# Side-chain replacements in an antibody Fv against a DUF5071 protein

The target is a DUF5071 domain-containing protein from *Mesorhizobium*. The site is a mostly helical surface bordered by loops.

Target sequence: MIDLQSLLPRDKYDLDSIPLIVKAGYPAIAPILDELLDWTADGNWPVARPLADFFVTLGPPLIDPISQVLQGTDGTQKWHCINLIVQRLPTDILRGLEKDLRRLADYPSDDDRREEVDVEAREILLRLEPVQT

Starting Fv: VH: QVQLVESGGGLVKPGGSLRLSCAASGFTFSNNIMSWVRQAPGKGLEWVGRIKTKALGYTTDYAAPVKGRFTFSRDDSKNTLYLQMSSLKTEDTALYYCTTRLPSKDNPGVYFEYWGQGTLVTVSS VL: DIQMTQSPSSLSASVGDRVTITCRASQSIYIKLNWYQQKPGKAPKFLIYAAWSLAGGVPSRFRGSGSGTDFTLTISSLQPEDFATYYCQQYRGSSRTFGQGTKVEIK

A model of the two together, with the target as the first chain:
Amino acid sequence: MIDLQSLLPRDKYDLDSIPLIVKAGYPAIAPILDELLDWTADGNWPVARPLADFFVTLGPPLIDPISQVLQGTDGTQKWHCINLIVQRLPTDILRGLEKDLRRLADYPSDDDRREEVDVEAREILLRLEPVQT
Amino acid sequence: QVQLVESGGGLVKPGGSLRLSCAASGFTFSNNIMSWVRQAPGKGLEWVGRIKTKALGYTTDYAAPVKGRFTFSRDDSKNTLYLQMSSLKTEDTALYYCTTRLPSKDNPGVYFEYWGQGTLVTVSS
Amino acid sequence: DIQMTQSPSSLSASVGDRVTITCRASQSIYIKLNWYQQKPGKAPKFLIYAAWSLAGGVPSRFRGSGSGTDFTLTISSLQPEDFATYYCQQYRGSSRTFGQGTKVEIK
Repeated sequence: MIDLQSLLPRDKYDLDSIPLIVKAGYPAIAPILDELLDWTADGNWPVARPLADFFVTLGPPLIDPISQVLQGTDGTQKWHCINLIVQRLPTDILRGLEKDLRRLADYPSDDDRREEVDVEAREILLRLEPVQT
Repeated sequence: QVQLVESGGGLVKPGGSLRLSCAASGFTFSNNIMSWVRQAPGKGLEWVGRIKTKALGYTTDYAAPVKGRFTFSRDDSKNTLYLQMSSLKTEDTALYYCTTRLPSKDNPGVYFEYWGQGTLVTVSS
Repeated sequence: DIQMTQSPSSLSASVGDRVTITCRASQSIYIKLNWYQQKPGKAPKFLIYAAWSLAGGVPSRFRGSGSGTDFTLTISSLQPEDFATYYCQQYRGSSRTFGQGTKVEIK
């Protein structure tokens, strides 16, 4: 039995944890997915990019954890979540986040605006518009 | 095919004014943030500023050296971006590009993807 | 304003050489960095966004790396078409700042 808590990065430099997380994979890591997502909160962290690369492969299980980040108060975390993960997701997955993206585009907080989260959200929403107009 | 064509450049004395235009085609102009970037002869690139879309309130951001002297506007019905310059200085001498990015599944991010060929502004006494 | 400093200002290299260009930000920009290539008489060409990610159609010999304040562009095996001036550009917040450029010349 895998000790799921032992798979979490020990710190922002723990690159050795990443291959173990990828090998365990989904659904085995499902109970720690929210905690793993927190490790993508800052693009300066060496573990953030490799975790994001893994996350973009997971599909629908990401929708609720990402939605919770996008509903939060940390504009820097939201920007990294969008840039490292959300903008790289397929259209069918993005539709599960459309309500969150529209709220960020239309009603950004001051912190969201400072980090340009509203601009990023608007750009993703344009991808969801029908091809014909 | 995306096309951006700048016009309105020329010779002007310090303290003068000039209006640049950028005619856009090949994309939905109203959906895209439009930017100005300039390049003095033999020098590097310098961001001048941007004007956002109607959905983002048409707000503008200006680089510090031009703030208060340059004004951006756009006419979405004519697919045209404008740069009104006033109180021109010799350091404003440059080739002025308009530039934009289209939303893309292949190249997400924030960058300057499409560029015009530029219009030359020379500020000289 | 966030200052961007490129090094070196110019370099000479031969076809096949490995070329490394550095870019330093005056404060953290996380991964919010682009790279552009510009040939004489031409508009800049977009190469890399988000510090690391290649634009479509850009050859894999180009590699971006770094985060925070220190970034590099590496060309693993220089080709004749790679002789150009390269610019980094930050996009944190509402401002944009280019580095002063690095000219890569044929030796």

All structures and binding effects described here are computed predictions, and none has been measured in the laboratory. Numbering runs sequentially along each chain. Binder residues carry the prefix VH or VL, and residues without one belong to the target.

The site includes acidic Glu115, Glu116 and Glu123, basic Arg49, Arg88 and Arg127, and hydrophobic Trp79, Leu84, Val119 and Leu126. Each variant is built on and compared with the parent, the best design so far.

## VL S53K

Carrying VL S53K, the binder is predicted to bind far more weakly than the parent. VL Ser53, in CDR-L2, only grazes Arg49, and the variant cannot be placed reliably on the target. Lysine would bring a positive charge near that arginine, so repulsion is a plausible cause. Serine stays.

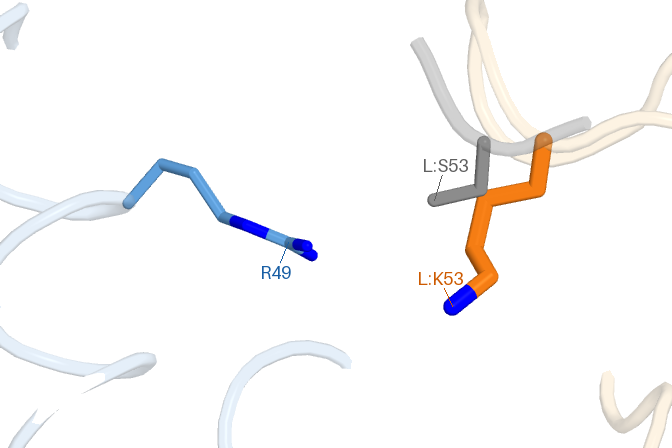
VL S53K is shown beside target Arg49, with the old side chain gray, the new one orange and target residues blue. Only one of the repeated predictions is pictured each time, with dashes for its possible hydrogen bonds; only those that persist from model to model count as bonds in the text.

## VH R50Y

The predicted effect of VH R50Y is a large reduction in target engagement. VH Arg50, in CDR-H2, forms a salt bridge with Glu116 in a target loop, whereas the variant has no dependable binding pose. Tyrosine can donate a hydrogen bond but has no positive charge to pair with the carboxylate, which probably explains the loss. The parent is kept.

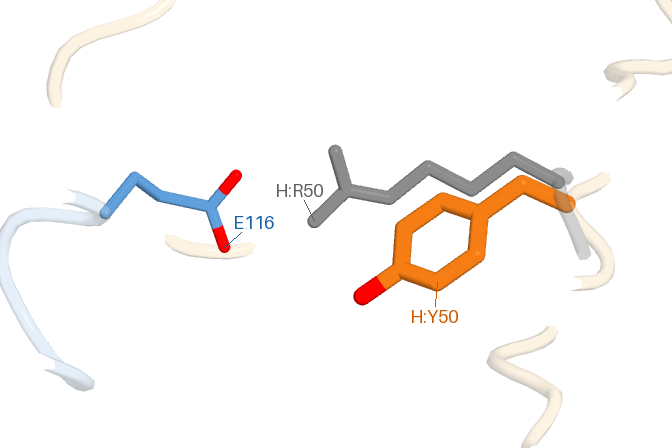
VH R50Y is shown with target Glu116, the variant superimposed on the parent's pose.

## VH V110L and VL R96Y

Together, VH V110L and VL R96Y leave the modelled hold on the target much looser. In the parent, VH Val110 of CDR-H3 brushes Glu120, and VL Arg96 of CDR-L3 forms a salt bridge with Glu116. No convincing complex emerges for the variant. Removing a charged partner of Glu116 is the likelier cause, although the replacements are not tested separately. Neither is retained.

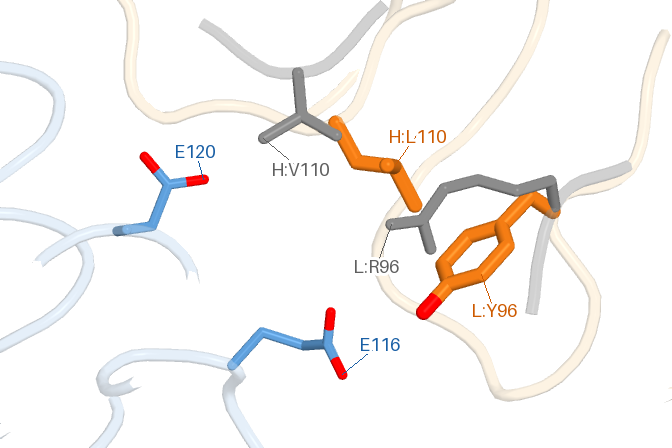
VH V110L and VL R96Y are overlaid on the parent's pose near target Glu116 and Glu120.

## VL R92F

With VL R92F in place, the binder roughly matches the parent in predicted binding. VL Arg92, in CDR-L3, forms a salt bridge with Glu115, while the phenylalanine makes no lasting contact. This bridge appears dispensable, perhaps because VL Lys32 also pairs with Glu115. With no clear gain, the parent stands.

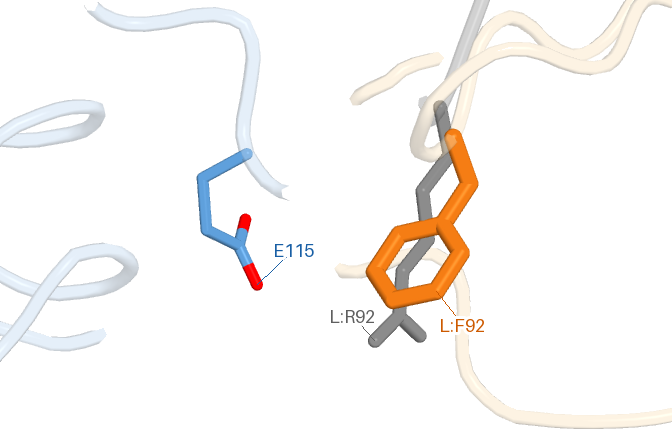
VL R92F is shown beside target Glu115.

## VL Y30L and VL S94Y

Carrying VL Y30L and VL S94Y, the binder is severely impaired in computed binding. VL Tyr30, in CDR-L1, lies against Asp42, Asn44, Thr76 and His80, while VL Ser94, in CDR-L3, just reaches Glu116. The variant's position on the target is uncertain. Leucine may fail to cover the surface that the aromatic ring covers, or the new tyrosine may crowd Glu116. Both replacements are dropped.

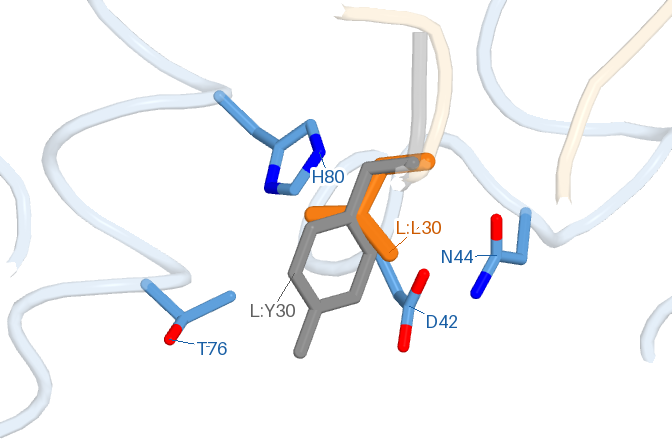
VL Y30L is overlaid on the parent's pose among target Asp42, Asn44, Thr76 and His80.

## VH R50S

Predicted target engagement falls sharply with VH R50S. The arginine that pairs with Glu116 is again removed, and again no reliable pose results. Since small serine and bulky tyrosine both fare badly, the position probably needs the charge and reach of arginine, which remains in place.

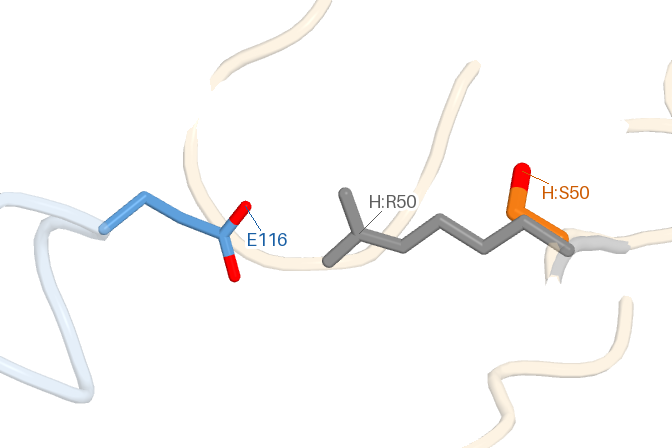
VH R50S is shown near target Glu116, using the parent's pose.

## VH N107E and VL G93S

The combination of VH N107E and VL G93S leaves the predicted hold far looser. VH Asn107, in CDR-H3, has no persistent target contact, and VL Gly93, in CDR-L3, lightly touches Arg114 and Glu116. The variant yields no trustworthy pose, and these slight contacts do not explain why. Glycine may permit a loop shape that serine disfavors, but the added negative charge could also be responsible. The parent is unchanged.

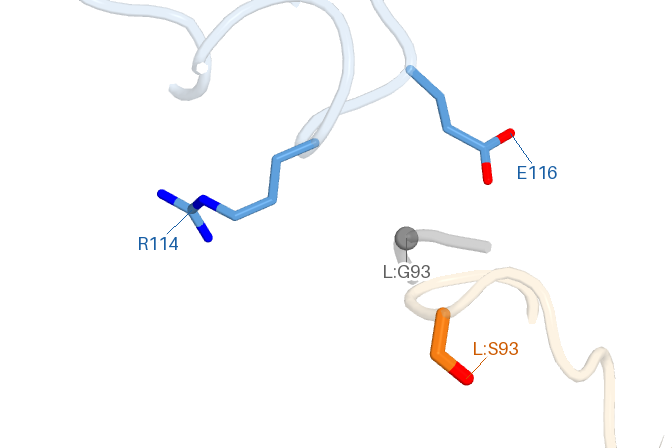
VL G93S is shown with target Arg114 and Glu116.

## VL I31H and VL R96S

With VL I31H and VL R96S in place, the binder is predicted to underperform the parent by a wide margin. VL Ile31, in CDR-L1, nestles against Gly43, Trp79 and Leu84, and VL Arg96 pairs with Glu116. The variant has no well-defined placement. Histidine brings polarity to a largely nonpolar patch, and serine cannot form the salt bridge, so either could be harmful. Neither goes forward.

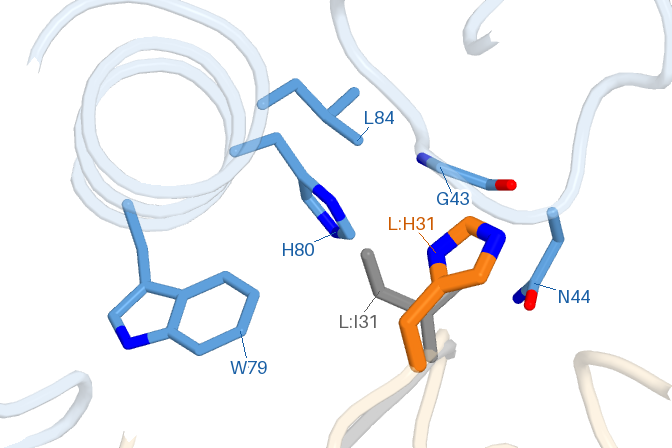
VL I31H is shown among target Gly43, Asn44, Trp79, His80 and Leu84.

## VH V110L and VH Y111K

Carrying VH V110L and VH Y111K, the binder is greatly improved in predicted binding. In CDR-H3, VH Tyr111 has no consistent target contact, but the lysine lies along Glu123 and forms a salt bridge with it. VH Leu110 gives up the valine's marginal contact with Glu120.

The surrounding interface also shifts. VH Leu56 now meets Val119, VH Pro103 meets Arg127, and VH Lys105 hydrogen-bonds to the Glu129 backbone. Meanwhile VH Arg101 loses its bridge to Glu123, and VH Pro108 and VH Gly109 lose their contacts with Gln87. The lysine may be a better-placed partner for Glu123, although the leucine could help by reshaping the loop. This variant becomes the parent.

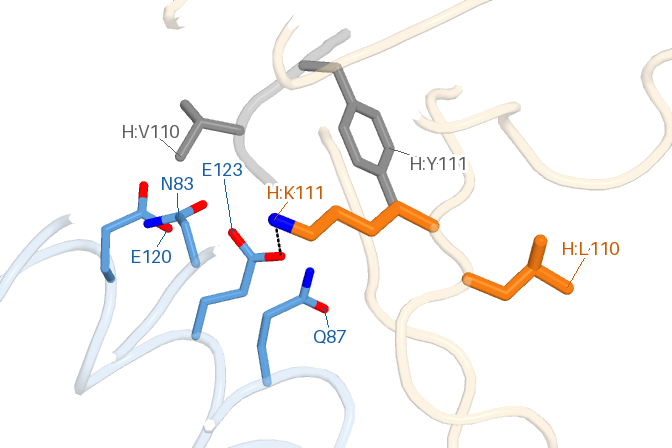
VH Y111K and VH V110L are shown with target Asn83, Gln87, Glu120 and Glu123, the earlier binder superimposed on the new pose.

## VL K32R

The computed effect of VL K32R is improved target engagement. VL Lys32, in CDR-L1, rests against Trp79 and forms a salt bridge with Glu115. Arginine preserves both interactions and adds a hydrogen bond to the Glu115 backbone. Its broad guanidinium group can donate hydrogen bonds in several directions, which probably accounts for the gain. The replacement is carried forward.

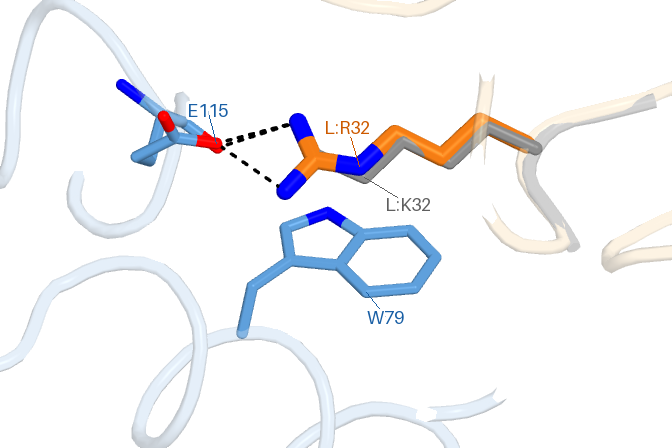
VL K32R is shown beside target Trp79 and Glu115.

## VH P103K

VH P103K leaves the modelled grip much looser than the parent's. VH Pro103, in CDR-H3, sits against Glu123, Leu126 and Arg127, whereas the lysine hydrogen-bonds to Gln87. VH Asn31 also loses a hydrogen bond to Glu129, and the packing of VH Lys52 against Val119 and of VH Leu56 against Arg122 disappears. A long, positive side chain seems a poor substitute for a compact, nonpolar one beside Arg127. The replacement is discarded.

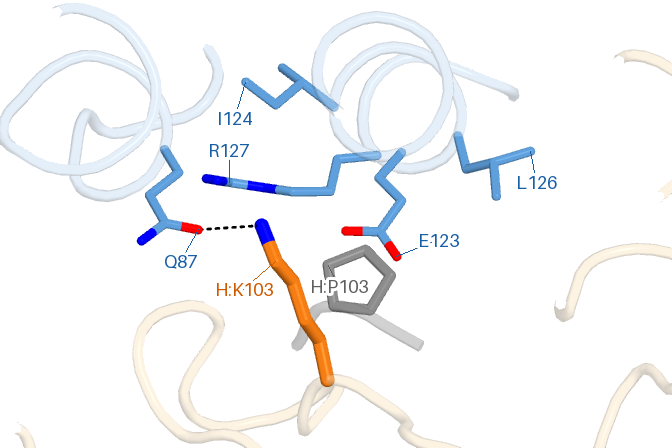
VH P103K is shown with target Gln87, Glu123, Ile124, Leu126 and Arg127.

## VH S104E

With VH S104E in place, the binder falls far short of the parent in expected affinity. VH Ser104, in CDR-H3, skims Arg127, but the glutamate finds no stable partner, despite that nearby positive charge. VH Lys105 loses its contacts with Arg127 and the Glu129 backbone, and VH Lys52 leaves Val119, although VH Lys111 gains a hydrogen bond to Gln87. The glutamate may distort the loop or draw the adjacent lysine away from the target. Serine is kept.

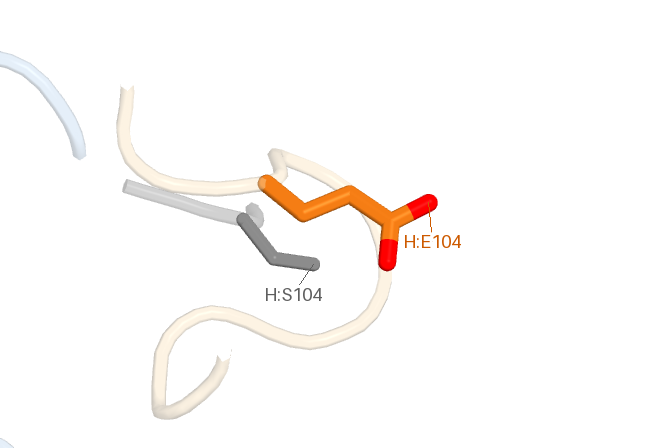
VH S104E is shown with no target residue close enough to draw.

## VH P103V and VL S53F

Carrying VH P103V and VL S53F, the binder is predicted to bind better than the parent. VH Val103 keeps the proline's contact with Glu123 but not those with Leu126 and Arg127, and VH Lys111 stops packing against Glu123 while retaining its salt bridge. VL Ser53 has no regular contact in this parent, whereas the phenylalanine lies against Leu84 and Arg88.

An uncharged aromatic ring suits both leucine and the flat face of arginine, without the repulsion suspected for lysine at this position. The new packing may outweigh what is lost in CDR-H3, but neither replacement is tested alone. Both enter the parent.

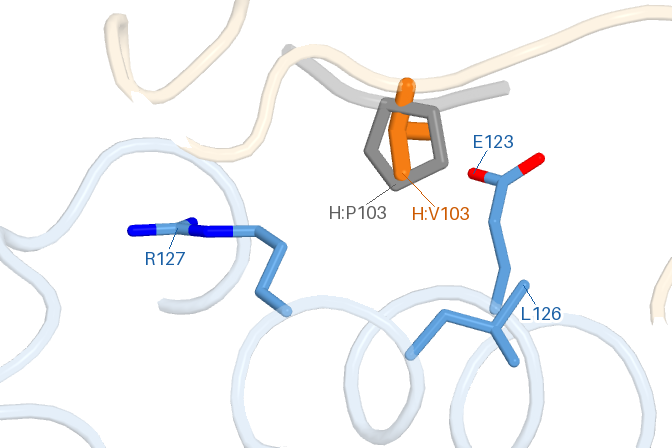
VH P103V is shown with target Glu123, Leu126 and Arg127.

## VL I31P and VL R96I

Predicted engagement is greatly reduced by VL I31P together with VL R96I. VL Pro31 still touches Trp79 and His80 but lacks the isoleucine's contacts with Gly43 and Leu84. Nearby, VL Ser28 loses its hydrogen bond to Asn44 and VL Tyr30 leaves Asp42, suggesting that proline alters CDR-L1.

VL Ile96 offers nothing in place of the arginine's bridge to Glu116, which now lies close to the like charge of VH Asp61. VH Leu56 also parts from Arg122. A bridge gained between VL Arg92 and Glu115 apparently fails to compensate. Either replacement could dominate the loss, and the parent is retained.

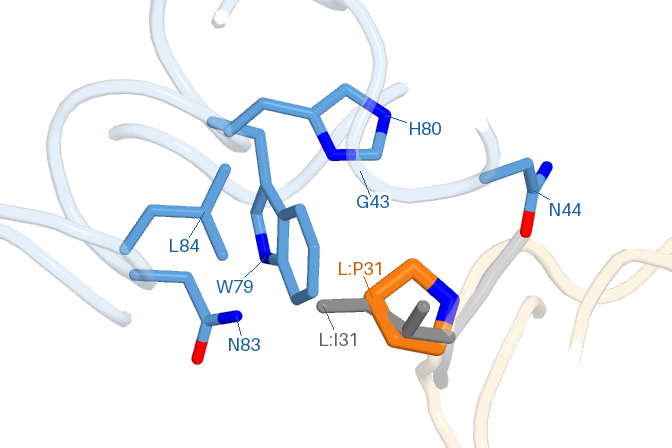
VL I31P is shown among target Gly43, Asn44, Trp79, His80, Asn83 and Leu84.

## The final design and what the target favors

The best design carries VH P103V, VH V110L, VH Y111K, VL K32R and VL S53F. It is predicted to bind far better than the starting Fv, and its interface is modelled with confidence.

Final Fv: VH: QVQLVESGGGLVKPGGSLRLSCAASGFTFSNNIMSWVRQAPGKGLEWVGRIKTKALGYTTDYAAPVKGRFTFSRDDSKNTLYLQMSSLKTEDTALYYCTTRLVSKDNPGLKFEYWGQGTLVTVSS VL: DIQMTQSPSSLSASVGDRVTITCRASQSIYIRLNWYQQKPGKAPKFLIYAAWFLAGGVPSRFRGSGSGTDFTLTISSLQPEDFATYYCQQYRGSSRTFGQGTKVEIK

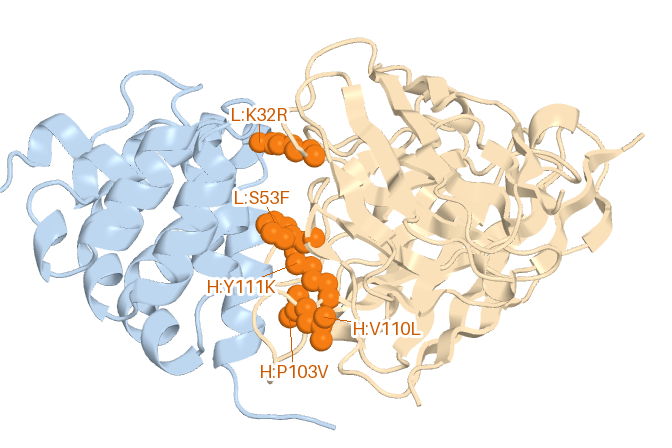
The whole final complex is shown with the target pale blue, the binder pale orange and the side chains that differ from the start as orange spheres.

The predictions favor long, positive side chains facing the target's glutamates: VH Arg50, VH Lys52 and VL Arg96 at Glu116, VL Arg32 at Glu115, and VH Lys111 at Glu123. Single replacements directly support arginine at VH 50 and VL 32, while the evidence for VL 96 and VH 111 comes from paired changes. The charge at VL 92 appears optional.

Around Trp79, His80 and Leu84, the models favor aromatic and hydrophobic side chains, supplied by VL Tyr30, VL Ile31, VL Trp52 and VL Phe53. In CDR-H3, they favor a compact, nonpolar residue at VH 103 and a loop that lets VH Lys105 reach Arg127 and Glu129.

The predictions argue against taking arginines away from Glu116, placing lysine at VL 53 or VH 103, or placing glutamate at VH 104. Less directly, they caution against disturbing VL Tyr30, VL Ile31 or VL Gly93.